Designing a minibinder against the pre-rRNA-processing protein TSR2 homolog

Target, the TSR2 homolog from Lamiales: MNPAPTAEAAAQLQEGINLVLSRWTALRMAVENEWGGRTSAQKSQQFSRDIFHRLTQSKELYIHEVNNMLEEFMLSLNTEIEDGSIEEIAEKMMVMREECLQGNYDSVTTLKKTNVTSLSYCRQPGINDENDSSDDDDDDDDDDDDDMAGEN

Starting binder, 93 residues: SSMAEQIRDAKFVVKQLRQIAEQYPALQAEYGGKLDRARDHLFEMRDDEPAALRAEIIGLRNFIVANENNPSLSALSRRKLRAFRGLAEQLLQ

Predicted structure:
């Protein structure tokens, strides 16, 4: 087990993780559209804590372990990924981990300075940007999260 | 967003559409080959081909619009199609 991170390193790493995840298109869409059910946002918040703990509590951590965690997490949101983004997210996390453990916050600082466009095409019910869908053309389907879990 | 990010988003969309089509024999018969060719084109696409990217995204949007209200699809599949309509249209702006 690695020595516990300083309070600053822990705070920077957790913030960097949150920024990286918040800018991941697949995760943003899955959470905002509840593809993992009504608890999708809670699952994402818990995953951020889980990945933070894995990055800080493992003395040796291999990138394939992070890849697997990301893949399994997205599958819990009914989302399979082959666009290369899992590998890119994992690489960013491993770099931030190594930097933060050395007291280097360059990658996190860069993330904080980089603005991204809000994800306007992911909606709670009633998506209403200029894409010509009806105001409530979310499928307000008759099923609860339980039925969605059965459909995988 | 950069051209590379737009291509990545298009790859994400085509993956999800292929998975939806694979669950329904009629969709797979009608759209499977088209979706496979779109995937292959996106994976070889360079960042200096914006017209080709736009054409592929239009094709994906056509599949989405044709099927987003298809009652034979599961509720989750229809919800995904509606979300992807928004992403596809943003990519075309």
């Amino acid at each position: 087990m690695n020595p516990a991170p300083t309070a600053e390193a822990a705070a920077q790493l957790q913030e960097g993780i949150n920024l990286v995840l918040s800018r991941w298109t697949a995760l943003r869409m899955a959470v905002e559209n509840e593809w993992g059910g009504r608890t999708s946002a809670q699952k994402s918040q818990q995953f951020s804590r889980d990945i933070f703990h894995r990055l800080t509590q493992s003395k040796e951590l291999y990138i394939h372990e992070v890849n697997n965690m990301l893949e399994e997490f997205m599958l819990s949101l009914n989302t399979e990924i082959e666009d290369g983004s899992i590998e890119e997210i994992a690489e960013k996390m491993m770099v931030m981990r190594e930097e933060c453990l050395q007291g280097n916050y360059d990658s996190v600082t860069t993330l904080k300075k980089t603005n991204v466009t809000s994800l306007s095409y992911c909606r709670q019910p009633g998506i209403n940007d200029e894409n010509d869908s009806s105001d409530d053309d979310d499928d307000d389907d008759d099923d609860d999260d339980d039925d969605m879990a059965g459909e995988n | 967003s950069s051209m590379a990010e737009q291509i990545r988003d298009a790859k994400f969309v085509v993956k999800q559409l292929r998975q939806i089509a694979e669950q329904y024999p009629a969709l797979q018969a009608e759209y499977g080959g088209k979706l496979d060719r779109a995937r292959d084109h996106l994976f070889e696409m360079r960042d200096d081909e914006p017209a080709a990217l736009r054409a592929e995204i239009i094709g994906l949007r056509n599949f989405i619009v044709a099927n987003e209200n298809n009652p034979s699809l599961s509720a989750l599949s229809r919800r995904k199609l509606r979300a992807f309509r928004g992403l596809a249209e943003q990519l075309l702006q």

The site spans helices and loops of the target. It includes a largely nonpolar patch (Ala26, Met29, Trp35, Thr79 and Ile81), polar neighbours (Thr25, Asn33 and Asn78) and an acidic loop (Glu80, Glu82 and Asp83), along with Tyr121, Asp138 and Asp141. The starting binder faces it with helices 1 and 4 and part of helix 2.

All structures and effects on binding described here are computed predictions, not laboratory measurements. Each design is made from the best one so far, called the parent, and compared with it.

1. Q: Could you tell me whether the design with F12L, Q16M and F43Y binds more tightly or more loosely than the starting binder?

A: Far more loosely, by prediction. In the parent, Phe12 on helix 1 sits against the target's nonpolar patch, Gln16 hydrogen-bonds to the backbone of target Glu80, and Phe43 on helix 2 rests on target Glu82. The variant cannot be placed reliably on the target. Leucine would cover less of the patch and methionine cannot donate that hydrogen bond, but the individual effects are not separated.

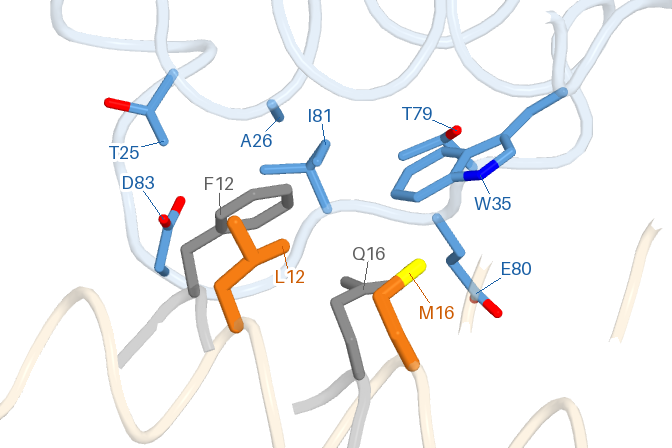
Binder substitutions F12L and Q16M, with old side chains in gray and new ones in orange, near target residues including Trp35, Glu80 and Ile81 in blue. In every panel, a dashed line is a polar contact in that particular model; a bond that most other predictions lack is treated as absent in the text.

2. Q: Would the design with D9N, F12Q and L87I bind more weakly than the parent, or more strongly?

A: Much more weakly, the prediction suggests. The parent's Asp9 hydrogen-bonds to target Thr25, and its Leu87, on helix 4, touches target Met29. No dependable arrangement emerges for the variant. Putting polar glutamine where Phe12 meets the nonpolar patch is a plausible cause, though the other substitutions may contribute.

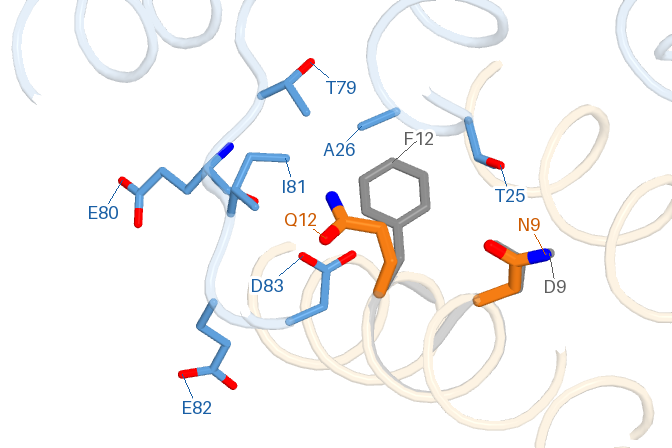
F12Q and D9N, laid onto the parent's pose, near target residues including Thr25, Ala26, Thr79 and Ile81.

3. Q: How does the design with R78Q, K80Y and R82L bind compared with the parent?

A: It is predicted to bind about as well, and the parent stays. All three positions lie on binder helix 4. Tyr80 keeps the contact that Lys80 makes with target Trp35 but lacks its hydrogen bond to the backbone of target Asn78. Leu82 gives up Arg82's contact with target Asp138, and position 78 has no lasting contact either way. The binder adopts a different pose, so these losses only tentatively look dispensable.

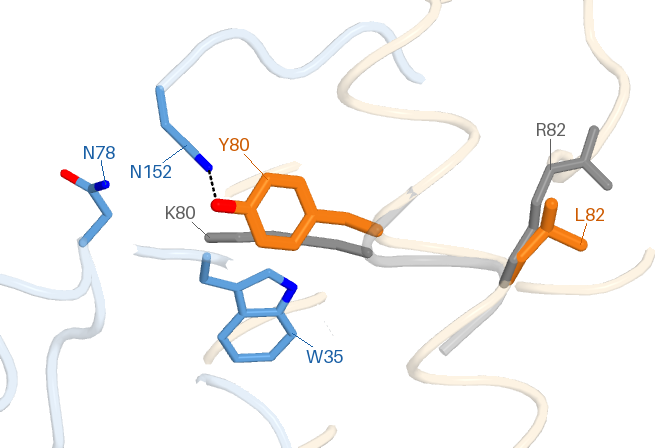
K80Y and R82L, with the parent laid onto the new pose, near target Trp35, Asn78 and Asn152.

4. Q: Could you say whether A75K, A83V and E89H together make binding tighter or looser?

A: Far looser, according to the model. On helix 4, Val83 presses on target Met29 and Asn33, which Ala83 only grazes. Lys75 loses Ala75's contact with target Asp141, while position 89 makes no steady contact before or after. The binder shifts, parting its Leu76 from target Trp35 and breaking the bond from its Lys80 to target Asn78. Branched valine may crowd a tight spot, but it is not tested alone.

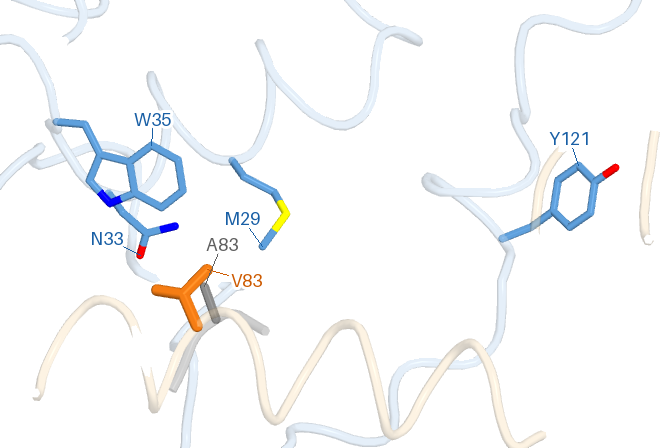
A83V beside target Met29, Asn33, Trp35 and Tyr121.

5. Q: Would the K80R design bind more weakly than the parent, or more strongly?

A: Probably neither; predicted binding is roughly equal, and the substitution is not kept. Arg80 still lies against target Trp35, without the hydrogen bond to target Asn78. As the binder shifts, its Leu76 leaves Trp35, while its Arg8, Phe12 and Leu87 gain packing on target Glu88, Asp83 and Thr25, respectively. The same Leu76 and hydrogen-bond losses occur in design 4, so they seem insufficient to explain that result.

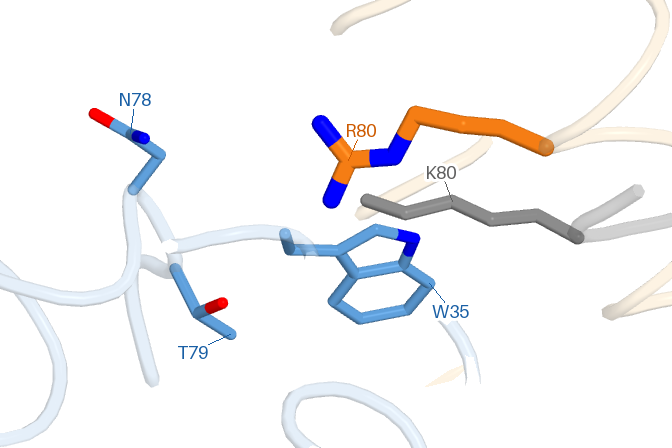
K80R beside target Trp35, Asn78 and Thr79.

6. Q: How does binding of the F12R design compare with the parent's?

A: It is predicted to be far weaker. The ring of binder Phe12 contacts target Ala26, Met29, Trp35, Thr79 and Ile81, and with arginine there the model finds no convincing placement. This substitution isolates position 12, where burying a charge against a nonpolar surface is probably costly. Together with designs 1 and 2, it suggests that the patch prefers a large, flat, hydrophobic side chain.

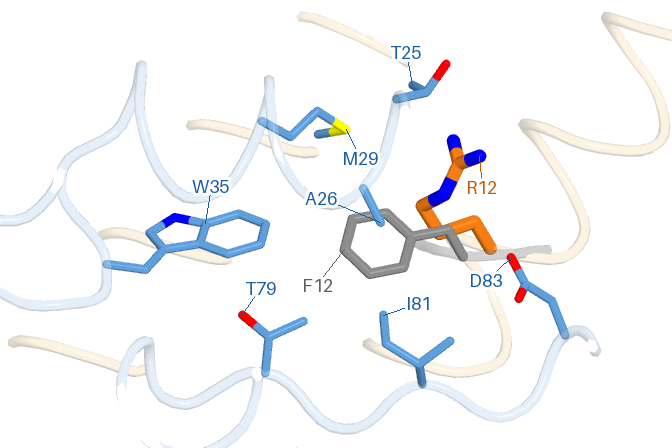
F12R among target residues including Ala26, Met29, Trp35, Thr79 and Ile81.

7. Q: Would you tell me whether the K11E design holds the target more tightly or more loosely?

A: Far more loosely, as modelled. Lys11 on helix 1 lies against target Asp83, whereas Glu11 finds no stable partner. The pose moves: binder Arg8 loses Asp83, and binder Phe12 slips off target Thr79 and Ile81. New contacts from binder Lys15 and Gln19 to the acidic loop do not compensate. Repulsion between the added carboxylate and that loop is the likely cause.

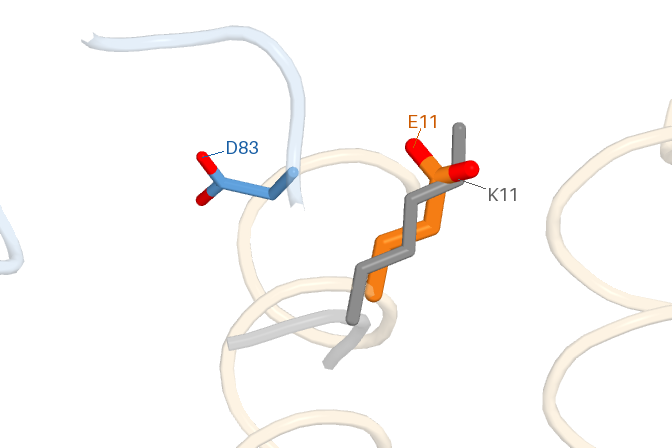
K11E beside target Asp83.

8. Q: Would Q16M, F43H and R82E together weaken binding or strengthen it?

A: They are expected to weaken it greatly. The parent's Gln16 bonds to the backbone of target Glu80, its Phe43 touches target Glu82, and its Arg82 touches target Asp138. The variant's position is too uncertain to give new contacts. Losing the Gln16 hydrogen bond or placing glutamate near Asp138 could each hurt, but neither is isolated.

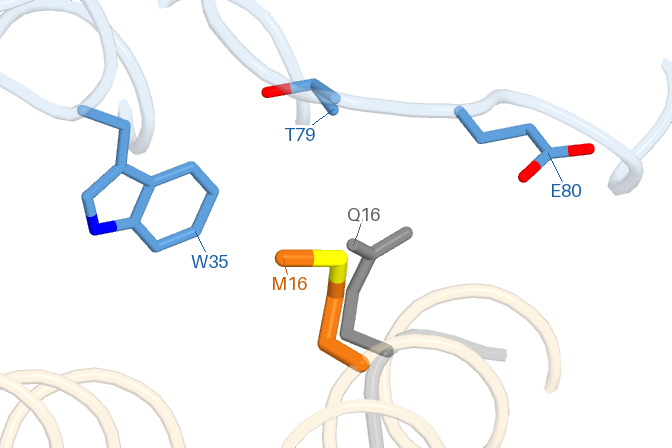
Q16M beside target Trp35, Thr79 and Glu80.

9. Q: How does the design with R39G, K80E and R82W bind relative to the parent?

A: It binds far more weakly in the prediction. Gly39 on helix 2 loses arginine's salt bridge to target Glu82, Glu80 on the binder only brushes target Trp35, and Trp82 loses the contact with target Asp138. The binder shifts, gaining contacts with target Thr25 and Leu119, but its Phe12 leaves target Ile81, its Leu76 leaves Trp35 and its Gln16 hydrogen bond breaks. Removing positive charge probably suits this acidic target poorly, and glycine may also loosen the helix.

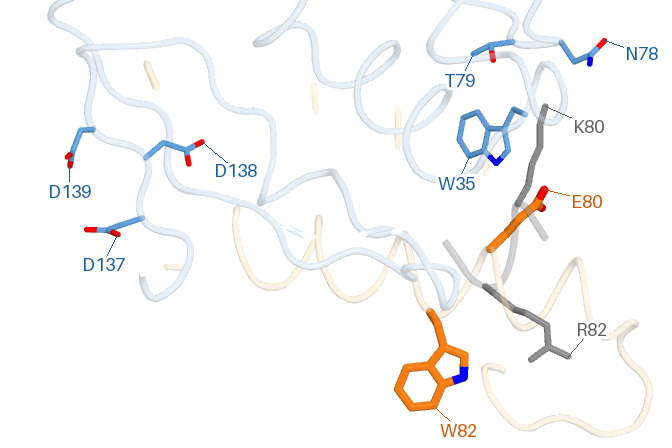
R82W and K80E near target residues including Trp35, Asn78 and Asp138.

10. Q: Could you tell me whether the R79I design binds more tightly or more loosely than the parent?

A: Far more loosely, by prediction. Arg79 on helix 4 hydrogen-bonds to the backbone of target Asn33 and leans on target Met148. With isoleucine, no trustworthy complex is obtained. This short, branched side chain has neither arginine's reach nor its hydrogen-bond donors, which probably removes an anchor for the helix.

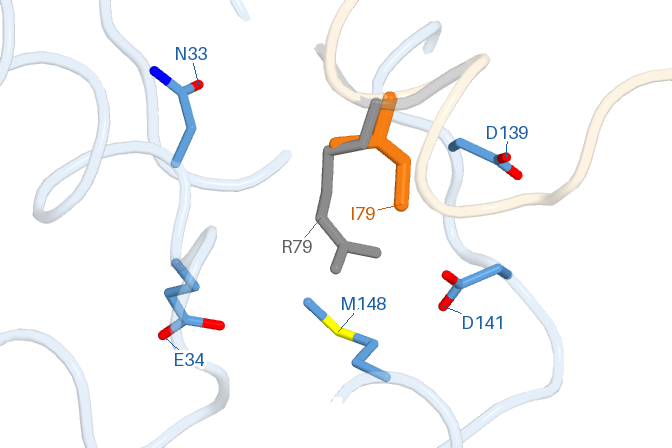
R79I, laid onto the parent's pose, near target residues including Asn33, Glu34 and Met148.

11. Q: Would the design with D9E, S74T and F84Y bind more weakly or more strongly?

A: Much more weakly, the model indicates. In the parent, Asp9 bonds to target Thr25, loop residue Ser74 skims target Glu151, and Phe84 on helix 4 sits against target Met29 and Trp35. The variant has no well-defined binding position. A tyrosine hydroxyl may fit badly in those nonpolar surroundings, or the longer glutamate may miss Thr25; this design cannot distinguish the two.

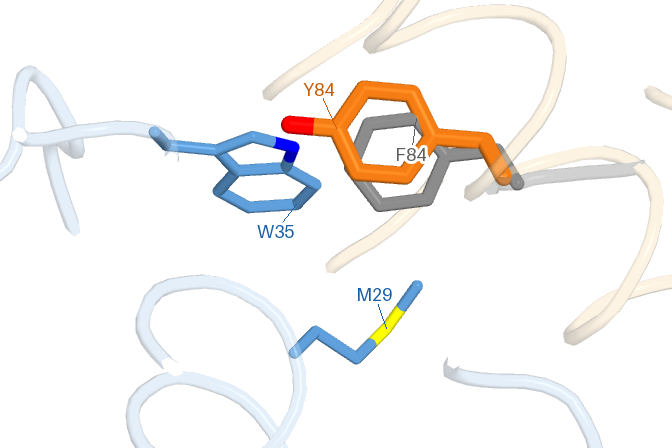
F84Y, laid onto the parent's pose, beside target Met29 and Trp35.

12. Q: How does the Q90M design bind compared with the parent?

A: It is predicted to bind more tightly, and it becomes the new parent. Gln90, near the end of helix 4, touches target Tyr121, while Met90 has no persistent target contact and the binder shifts. The contacts do not explain the gain.

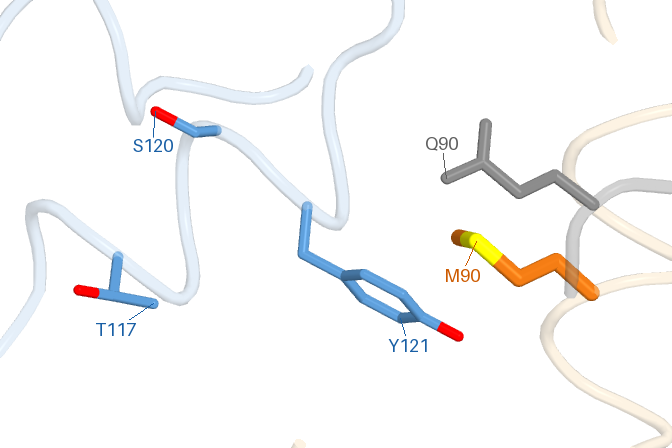
Q90M near target Thr117, Ser120 and Tyr121.

13. Q: Could you say whether adding R8S makes the Q90M parent bind more tightly or more loosely?

A: More loosely, as computed. Arg8 on helix 1 forms a salt bridge with target Glu88 and lies along target Asp83 and Ser85, whereas serine hardly reaches Asp83. In the shifted pose, binder Gln19 and Phe43 gain contacts with the acidic loop. However, binder Lys11 leaves Asp83, Phe12 leaves target Thr79, and Arg18 loses its salt bridge to target Glu82. These wider losses may matter as much as the arginine itself.

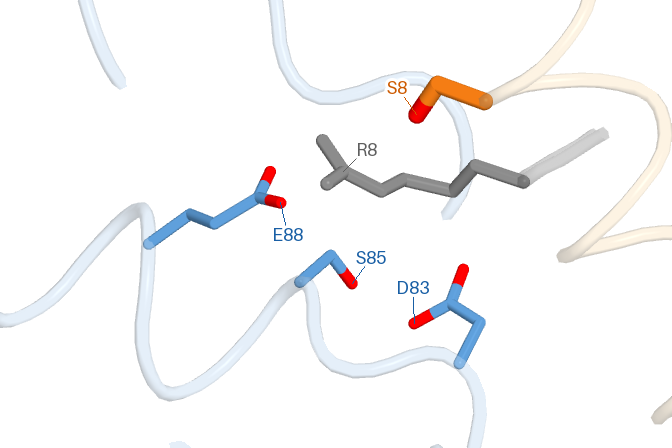
R8S near target Asp83, Ser85 and Glu88.

14. Q: Would the design with F43K, R78H and L87I bind more weakly than the parent, or more strongly?

A: More weakly, the prediction suggests. Lys43 loses Phe43's contact with target Glu82, Ile87 still touches target Met29, and position 78 remains unengaged. Binder Arg79 gains bonds to target Asn33, Glu34 and Asp147, but binder Arg18 and Arg39 lose their salt bridges to Glu82, and Phe12 leaves Met29. The Phe43 ring may help organize those bridges, although the combined substitutions leave this uncertain.

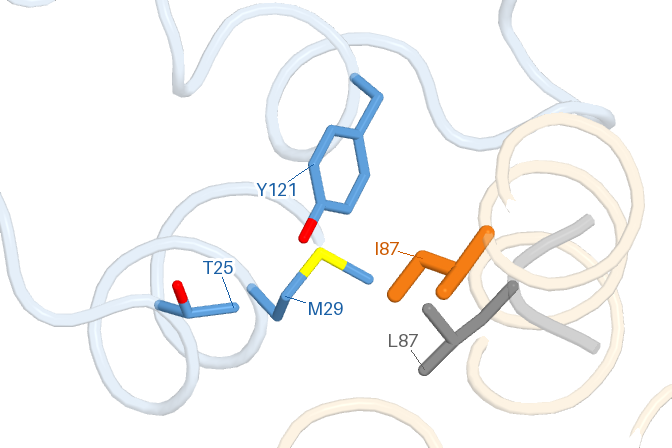
L87I near target Thr25, Met29 and Tyr121.

15. Q: How does binding of the Q19R design compare with the parent's?

A: It is predicted to be far weaker. Gln19 on helix 1 both touches and hydrogen-bonds to target Glu80. Arg19 keeps only the packing and forms no salt bridge, despite its opposite charge. The binder shifts, pulling its Leu76 and Lys80 off target Trp35 and breaking the bond to target Asn78. Arginine may be too bulky here to let helix 4 sit properly.

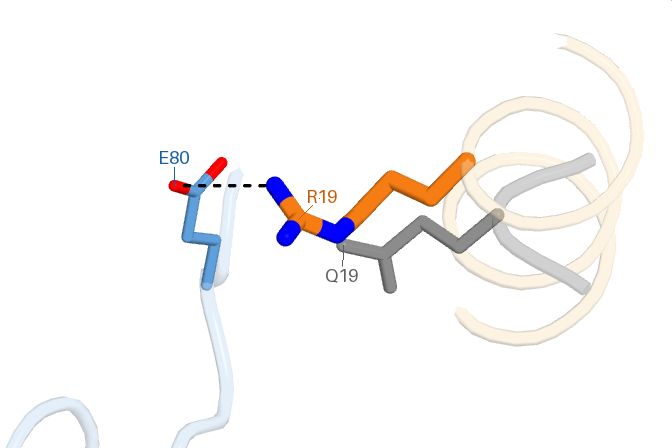
Q19R beside target Glu80.

16. Q: Would you tell me whether the design with R8S, Q19M and F84L binds more tightly or more loosely than the parent?

A: Far more tightly, by prediction, and all three substitutions are carried forward. Met19 gives up glutamine's hydrogen bond and lies across target Thr79 and Glu80. Leu84 keeps target Trp35 but lets go of Met29, and Ser8 loses the Glu88 salt bridge, just grazing target Asp83. As the binder resettles, its Gln16 meets Trp35, its Arg39 packs against target Glu82, and its Arg79 bonds to the backbone of target Asn33. Since R8S alone is unfavourable, the gain probably involves Q19M, F84L or the combination, perhaps because flexible methionine and smaller leucine allow a closer fit.

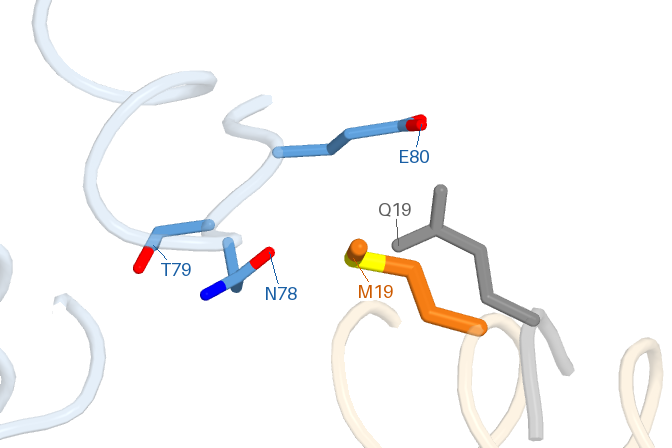
Q19M beside target Asn78, Thr79 and Glu80.

The best design overall carries R8S, Q19M, F84L and Q90M. It has a confidently modelled interface and is predicted to bind far better than the starting binder.

Final sequence: SSMAEQISDAKFVVKQLRMIAEQYPALQAEYGGKLDRARDHLFEMRDDEPAALRAEIIGLRNFIVANENNPSLSALSRRKLRALRGLAEMLLQ

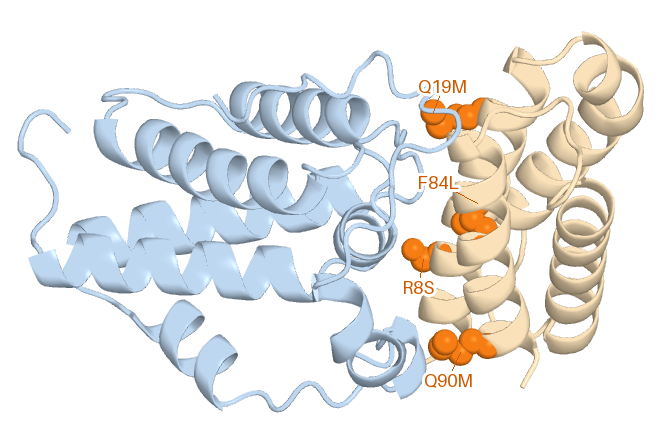
The whole final complex, with the target in pale blue, the binder in pale orange and the side chains that differ from the start as orange spheres.

The predictions favor a binder that covers the target's nonpolar patch and lines its acidic loop with positive charge. On the patch, they favor aromatic Phe12, with binder Gln16, Leu76, Lys80, Ala83 and Leu84 gathered around target Trp35 and Leu87 on target Met29. Binder position 80 appears to accept lysine, arginine or tyrosine, each of which packs against Trp35. Along the loop, the favored design keeps Lys11, Lys15, Arg18, Arg39 and Phe43, while Gln16 and Arg79 hydrogen-bond to the target backbone. Single substitutions support Phe12, Lys11 and Arg79 most directly. Met19 and Leu84 are favored only as part of a combination, and Met90 helps for no evident structural reason.

The predictions argue against arginine at binder positions 12 or 19, glutamate at 11 and isoleucine at 79. Less conclusively, because the substitutions come in groups, they also discourage smaller residues at 12, replacing Asp9, Gln16, Arg39 or Phe43, enlarging positions 83 or 84, and adding acidic side chains at 80 or 82.